Scientist: The target is a thioredoxin from Kickxellomycotina: MRFSQRRLYSSKGGQVLEATEANFEKDVLESPVPTVVDFYADWCGPCKMLGPIIEKAVKKDARVNLAKVNVDENLTLASDYKITSLPTVVGFRNGEPVAAFVGMRPPAAVEEFIQSIATDTEK

The starting binder is a nanobody, numbered sequentially along its chain: QVQLVESGGGSVQAGGSLRLSCVASGDTSSILDLGWFRQAPGKEREGVAALFLIGSKTYYADSVKGRFTVSLDNAKNTVYLQMNSLKPEDTALYYCAAGSRAYFGDINEAFVRYWGQGTQVTVSA

Folding the sequences together gives this model.
């Protein structure tokens, strides 16, 4: 689906995308599916280790999407969300940040975080 | 390591105000939230207020909403708790707390990485 249809890629979970200042509102904030945002940089060793772990967990738990944001290419976006340390992972639901963590986490902790973003904790 | 040092506690009459301060020092780059817990004698420690740096969100316990305000001075690495309309049931040891994992709008003692030593607040009838 093209942008002109307001839903470019999917209302389905399990998707992985590169998010930028140009597409973040549409593809993350306006997404009907919760999104885990991985703020990273190419020089960040722990980011390189965490990225595949998050991607695997999101594909395993297909109720959320993964959006990866390169902070060096998206300085304004990183500043708007107060990203001061890498990696920083932020969960979004219904257009709002609802949870986050900083730093490397083992796979089980990442899976728990994703499950918490995917579930309706507002009940 | 992060160190948290509280100040501003004391004794006050019911209806009065106090402002607590908590200075954070050390490597604060990984801190996502700063907040306040309290423990009254014989009770479990409970969350009072928190400020979540991402999204600029706050949490307040129902018992303090409208009376307490949490705020941050980034230049001084200091979080404040302004406590107005104090009641005797607000008497407690108040702890500053910080962590690097948070669910916004909720306060969870299990996610606290760093604790201050506490400052006593006593509210007399």
């Amino acid at each position: 689906m093209r942008f002109s249809q307001r839903r470019l890629y999917s209302s389905k979970g399990g998707q992985v995308l590169e998010a930028t200042e140009a597409n973040f509102e549409k593809d993350v904030l306006e997404s009907p599916v919760p999104t885990v945002v991985d703020f990273y940089a190419d020089w960040c060793g722990p980011c390189k280790m965490l990225g595949p772990i998050i991607e695997k967990a999101v594909k395993k738990d297909a109720r959320v999407n993964l959006a990866k944001v390169n902070v060096d290419e998206n300085l304004t976006l990183a500043s708007d969300y107060k990203i001061t340390s890498l990696p920083t992972v932020v969960g979004f639901r219904n257009g709002e940040p609802v949870a986050a963590f900083v730093g490397m986490r083992p796979p089980a902790a990442v899976e728990e975080f994703i499950q918490s973003i995917a579930t309706d904790t507002e009940k | 390591q992060v160190q948290l040092v509280e100040s501003g506690g004391g004794s006050v009459q019911a209806g009065g105000s106090l402002r607590l301060s908590c200075v954070a020092s050390g490597d604060t780059s990984s801190i996502l939230d700063l907040g306040w817990f309290r423990q009254a004698p014989g009770k479990e420690r409970e969350g009072v207020a928190a400020l979540f740096l991402i999204g600029s969100k706050t949490y307040y316990a129902d018992s303090v909403k409208g009376r307490f305000t949490v705020s941050l001075d980034n230049a001084k690495n200091t979080v404040y708790l302004q406590m107005n309309s104090l009641k005797p049931e607000d008497t407690a040891l108040y702890y500053c707390a910080a962590g690097s994992r948070a669910y916004f709008g909720d306060i969870n003692e299990a996610f606290v990485r760093y604790w201050g030593q506490g400052t006593q607040v006593t509210v007399s009838a």

Colleague: All structures and binding changes here come from computed predictions, not measurements.

Scientist: I only want substitutions that improve binding. Do the binder's arginine 101 to phenylalanine, tyrosine 103 to leucine and glycine 105 to arginine qualify?

Colleague: They qualify; predicted binding rises, making this the running best. In CDR3, position 101 trades a salt bridge with target Glu112 for contact with target Phe113, still touching target Phe101. Leu103 stays against target Ser116 but loses the hydrogen bond, and the new arginine reaches target Glu122. Nonpolar packing may outweigh the lost polar bonds, though no substitution is isolated.

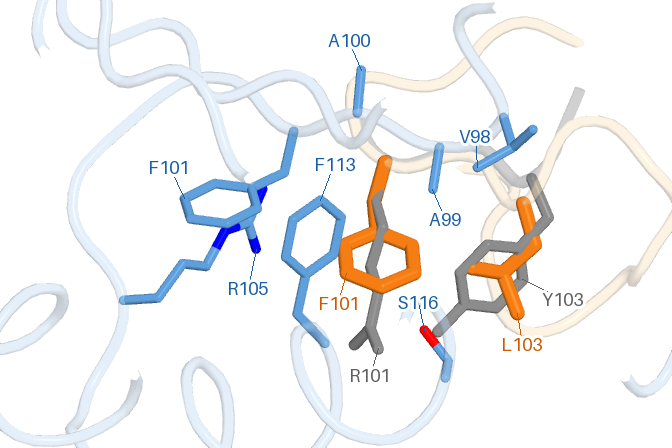
Arginine 101 to phenylalanine and tyrosine 103 to leucine near target Phe101, Phe113 and Ser116, with old side chains gray, new ones orange and target residues blue. In every panel, a dashed line is a polar contact in that particular model; some don't hold up in repeat predictions, and the text doesn't count them.

Scientist: Do serine 56 to threonine and phenylalanine 104 to tryptophan make it bind better?

Colleague: No, predicted binding is far worse, with no reliable placement. Binder Ser56 only grazes target Lys82, but binder Phe104 lies along the target strand from Pro97 to Ala100, where tryptophan may be too bulky.

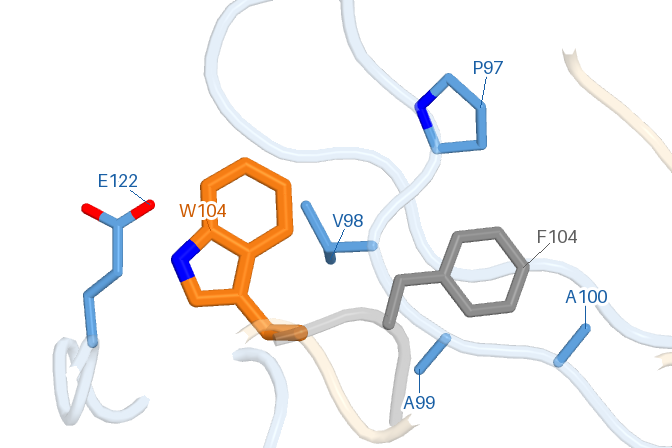
Phenylalanine 104 to tryptophan, overlaid on the earlier pose, near target Pro97 to Ala100.

Scientist: What happens with serine 100 to leucine, phenylalanine 101 to valine and leucine 103 to phenylalanine?

Colleague: Binding likely goes down. Binder Phe103 adds contacts with target Ala99 and Phe113, but binder Val101 no longer reaches that phenylalanine, and binder Leu100 loses a backbone hydrogen bond to target Arg105. The losses may outweigh the gains.

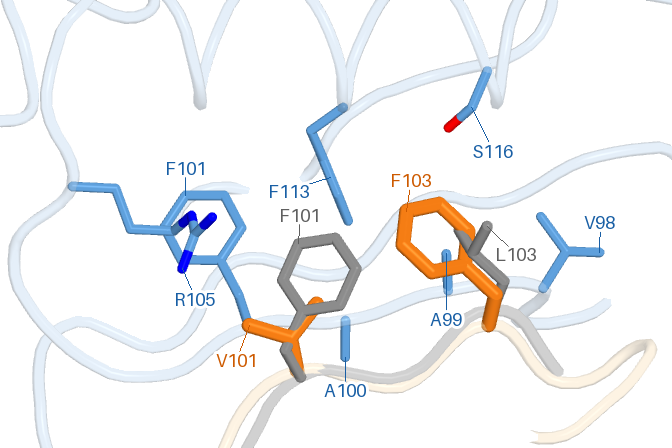
Phenylalanine 101 to valine and leucine 103 to phenylalanine near target Phe101, Arg105 and Phe113.

Scientist: Rate serine 30 to leucine, isoleucine 54 to phenylalanine and lysine 57 to arginine: helps, hurts or neutral?

Colleague: Hurts badly, as modelled, leaving the complex uncertain. In the running best, binder Ser30 touches target Val102, binder Ile54 meets target Val90 and Pro97, and binder Lys57 pairs with target Glu96. All three grow, so crowding is plausible.

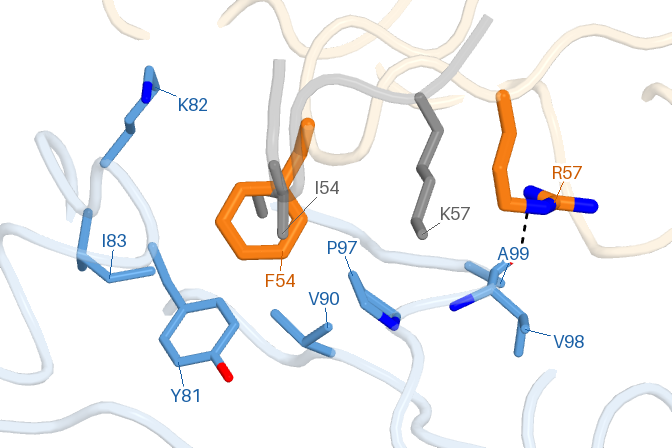
Isoleucine 54 to phenylalanine and lysine 57 to arginine near target Val90 and Pro97.

Scientist: Do leucine 53 to methionine and lysine 57 to isoleucine qualify as an improvement?

Colleague: They don't; predicted binding drops sharply. Binder position 53 skims target Lys82 either way. Binder Ile57 still touches target Pro97 but, being uncharged, forfeits the salt bridge to target Glu96, a likely cost. Binder Ser30 also leaves target Val102.

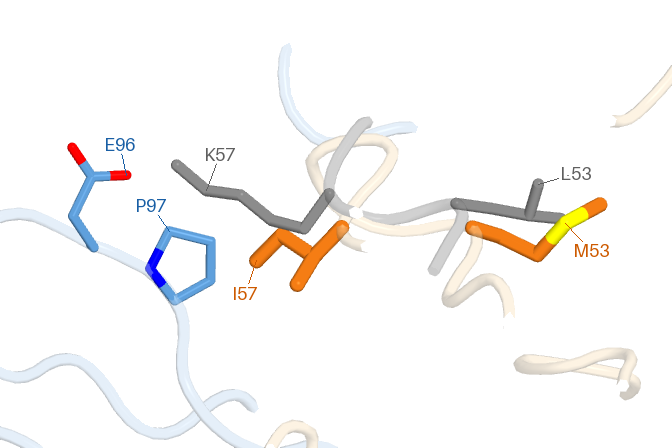
Lysine 57 to isoleucine and leucine 53 to methionine, with target Glu96 and Pro97.

Scientist: Is binding better with serine 29 to lysine and serine 30 to phenylalanine?

Colleague: No, it is predicted to be much worse, with no dependable arrangement. These CDR1 serines supply a backbone hydrogen bond to target Thr84 and contact with target Val102. Larger residues may not fit so close in.

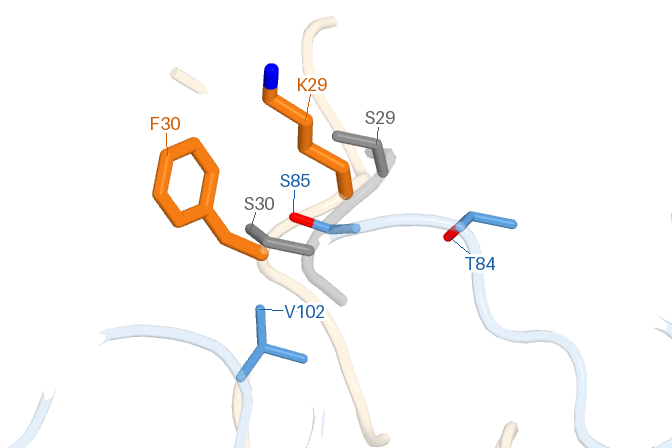
Serine 29 to lysine and serine 30 to phenylalanine, overlaid on the earlier pose, near target Thr84, Ser85 and Val102.

Scientist: What happens with alanine 102 to glutamate and arginine 105 to tyrosine?

Colleague: Binding likely falls steeply, and the placement becomes doubtful. Binder Ala102 pairs backbone to backbone with target Ala100, where glutamate might bury a charge. Tyrosine also removes the binder's positive charge beside target Glu122.

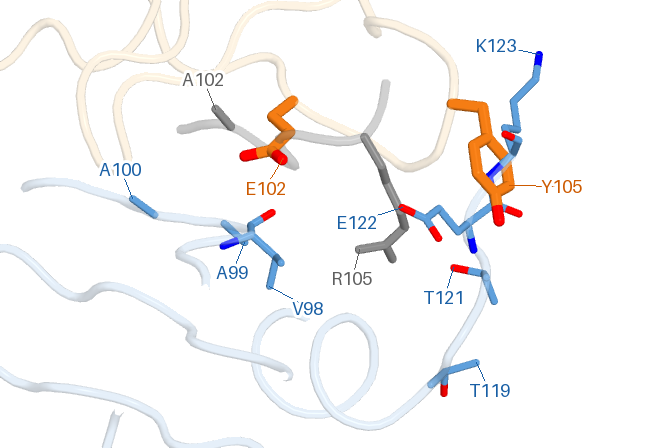
Alanine 102 to glutamate and arginine 105 to tyrosine, overlaid on the earlier pose, near target Ala100 and Glu122.

Scientist: How would you rate serine 30 to alanine with arginine 105 to aspartate?

Colleague: Very harmful in the prediction, which finds no convincing fit. Aspartate would put a negative charge near target Glu122, suggesting repulsion. Alanine shouldn't crowd target Val102, but losing the serine hydroxyl could also matter.

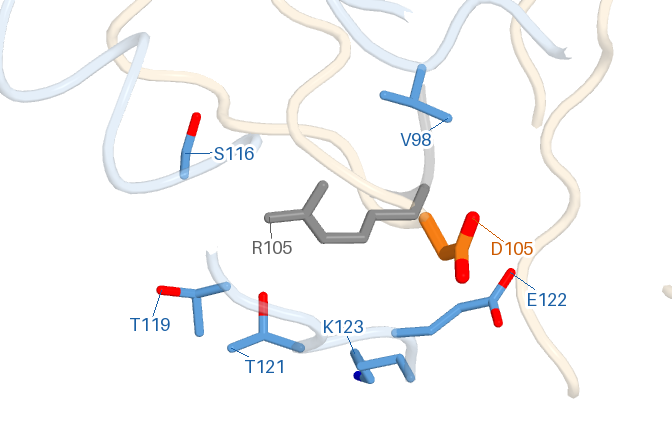
Arginine 105 to aspartate, overlaid on the earlier pose, near target Thr121, Glu122 and Lys123.

Scientist: Do serine 30 to tyrosine and isoleucine 54 to threonine make the cut?

Colleague: They don't; expected binding plunges and the pose is unsettled. Tyrosine adds bulk beside target Val102, while threonine brings a hydroxyl to the nonpolar target Val90 and Pro97. Either could be responsible.

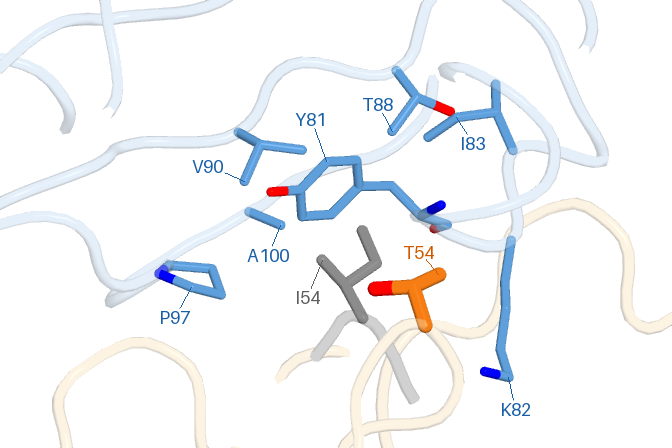
Isoleucine 54 to threonine, overlaid on the earlier pose, near target Tyr81, Val90 and Pro97.

Scientist: Does isoleucine 54 to threonine with leucine 103 to phenylalanine improve binding?

Colleague: No, predicted binding is far weaker, without a trustworthy pose. Binder Phe103 docks against the target's Ser116 helix in an earlier candidate, so suspicion falls on threonine weakening the nonpolar contact with target Val90.

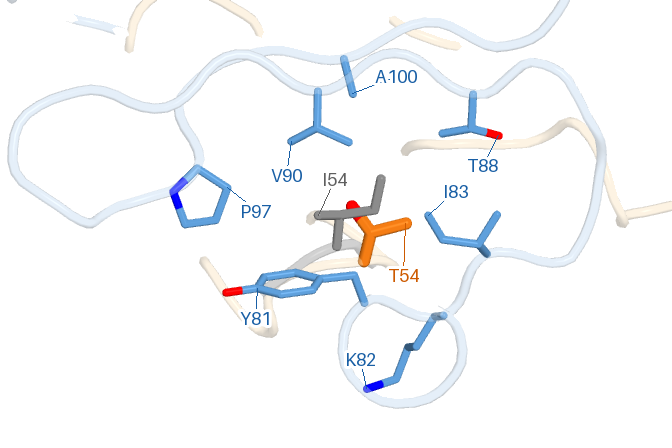
Isoleucine 54 to threonine, overlaid on the earlier pose, near target Ile83, Val90 and Pro97.

Scientist: What about phenylalanine 101 to lysine, leucine 103 to tyrosine and arginine 105 to isoleucine?

Colleague: Binding likely drops a long way, with no clear docking. Tyrosine restores the starting residue by target Ser116, so the others look more suspect. Lysine removes the ring against target Phe101 and Phe113, and isoleucine offers target Glu122 no charge.

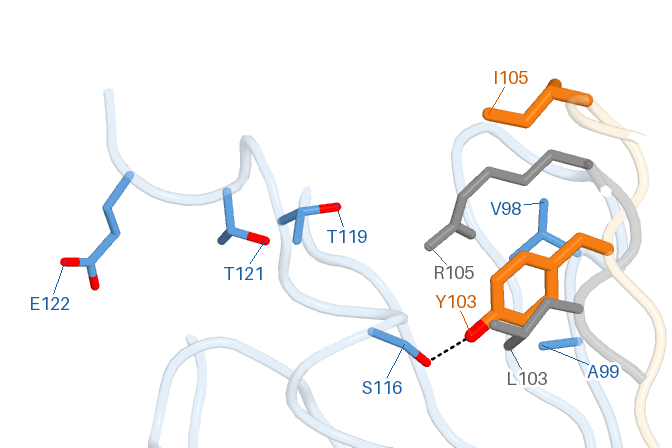
Leucine 103 to tyrosine and arginine 105 to isoleucine near target Ser116 and Glu122.

Scientist: Serine 100 to tyrosine and leucine 103 to proline: helpful, harmful or neutral?

Colleague: Severely harmful, as computed, and the binder's position is unresolved. Binder Ser100 hydrogen-bonds through its backbone to target Val102 and Arg105. A bulky ring there, or proline constraining the loop by target Ser116, could disrupt that pairing.

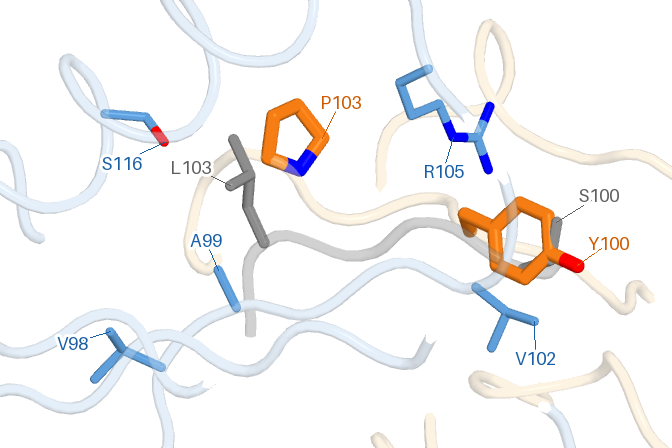
Serine 100 to tyrosine and leucine 103 to proline, overlaid on the earlier pose, near target Val102, Arg105 and Ser116.

Scientist: Do serine 56 to aspartate and phenylalanine 104 to valine qualify?

Colleague: They do; predicted binding rises, and this becomes the running best. Binder Asp56 turns a glancing contact with target Lys82 into a salt bridge. Binder Val104 keeps touching target Val98 and shifts toward target Ser116, Ile117 and Asp120, while binder Phe52 takes over target Pro97 to Ala99. Both the charge pair and the repacking may contribute.

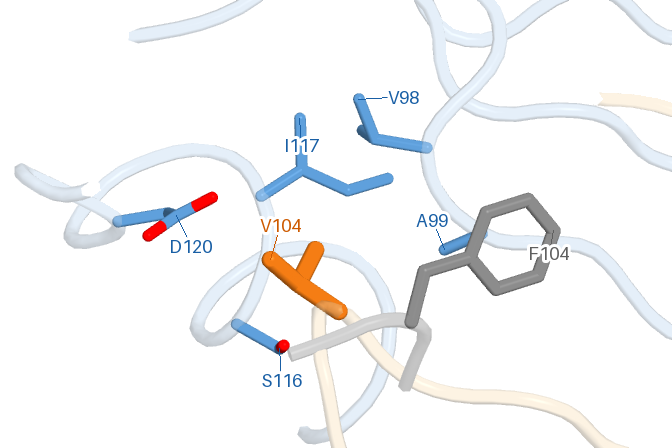
Phenylalanine 104 to valine, with the old binder overlaid on the new pose, near target Val98, Ser116 and Ile117.

Scientist: Does it bind better with leucine 32 to isoleucine and arginine 113 to aspartate?

Colleague: Yes, predicted binding goes up, so both join the running best. Binder Ile32 touches target Ala100, Phe101 and Val102 just as leucine does, and binder position 113 has no stable contact either way. Neighboring contacts come and go, but they don't clearly explain the gain.

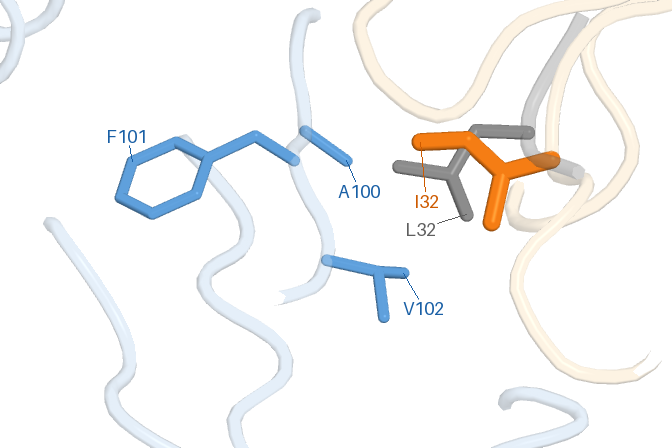
Leucine 32 to isoleucine near target Ala100, Phe101 and Val102.

Scientist: What happens with aspartate 106 to histidine and isoleucine 107 to leucine?

Colleague: Binding likely goes up, and both carry into the running best. Neither old residue holds the target steadily, nor does binder Leu107, but binder His106 hydrogen-bonds to the backbone of target Val98. Binder Lys57 and Tyr59 now engage target Glu122, and binder Leu53 bonds through its backbone to target Lys82. These additions may outweigh the packing lost by binder Ile32 and Ile54.

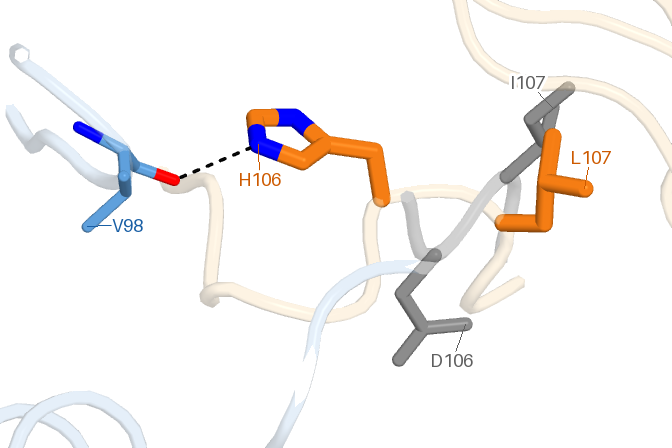
Aspartate 106 to histidine and isoleucine 107 to leucine, with target Val98.

Scientist: Rate serine 100 to glutamate with valine 104 to leucine.

Colleague: It hurts predicted binding greatly, so the running best stands. Binder Glu100 gains a salt bridge with target Arg105 but loses its backbone pairing with target Val102. Binder Leu104 keeps none of valine's contacts, and binder Lys57 and Tyr59 release target Glu122. A new charge pair apparently cannot offset all that.

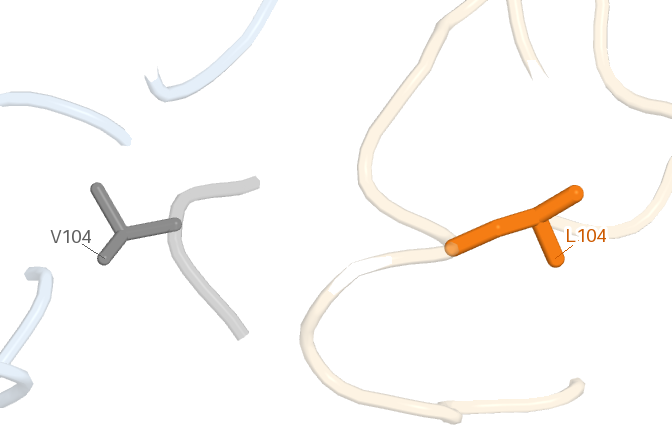
Valine 104 to leucine, with the old binder overlaid on the new pose and no target residue close enough to draw.

Scientist: Which design is best overall?

Colleague: The one completed by His106 and Leu107, with a confidently modelled interface and far better predicted binding than the start: QVQLVESGGGSVQAGGSLRLSCVASGDTSSIIDLGWFRQAPGKEREGVAALFLIGDKTYYADSVKGRFTVSLDNAKNTVYLQMNSLKPEDTALYYCAAGSFALVRHLNEAFVDYWGQGTQVTVSA

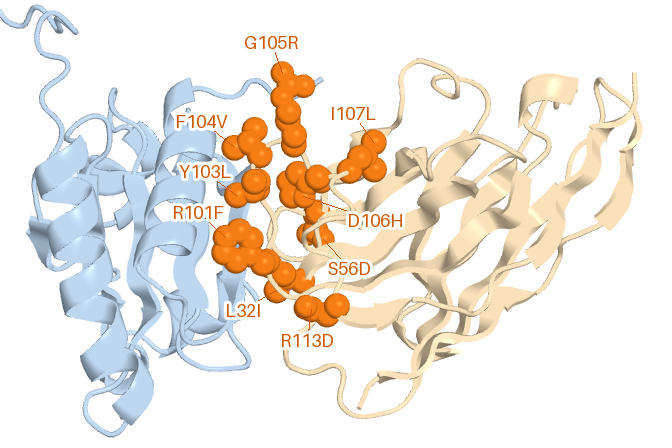
The final complex, with the target pale blue, the binder pale orange and side chains that differ from the start as orange spheres.

Scientist: So what does this target want from a binder?

Colleague: The predictions favor small residues at binder positions 100 and 102, pairing by backbone with target Val102 and Ala100. Beside them, they favor phenylalanine at binder 101, leucine at 103 and compact valine at 104 against the target helix around Phe113 and Ser116. Binder Phe52 and Ile54 cover the nonpolar strands, and binder His106 bonds to target Val98. At the edges, binder Asp56 complements target Lys82, and binder Lys57 complements target Glu122.

They disfavor bulk at binder 29, 30, 100 and 102, tryptophan or leucine at 104, threonine at 54, and losing the positive charge at 57 or 105. Because substitutions always come in groups, each of these preferences is an inference.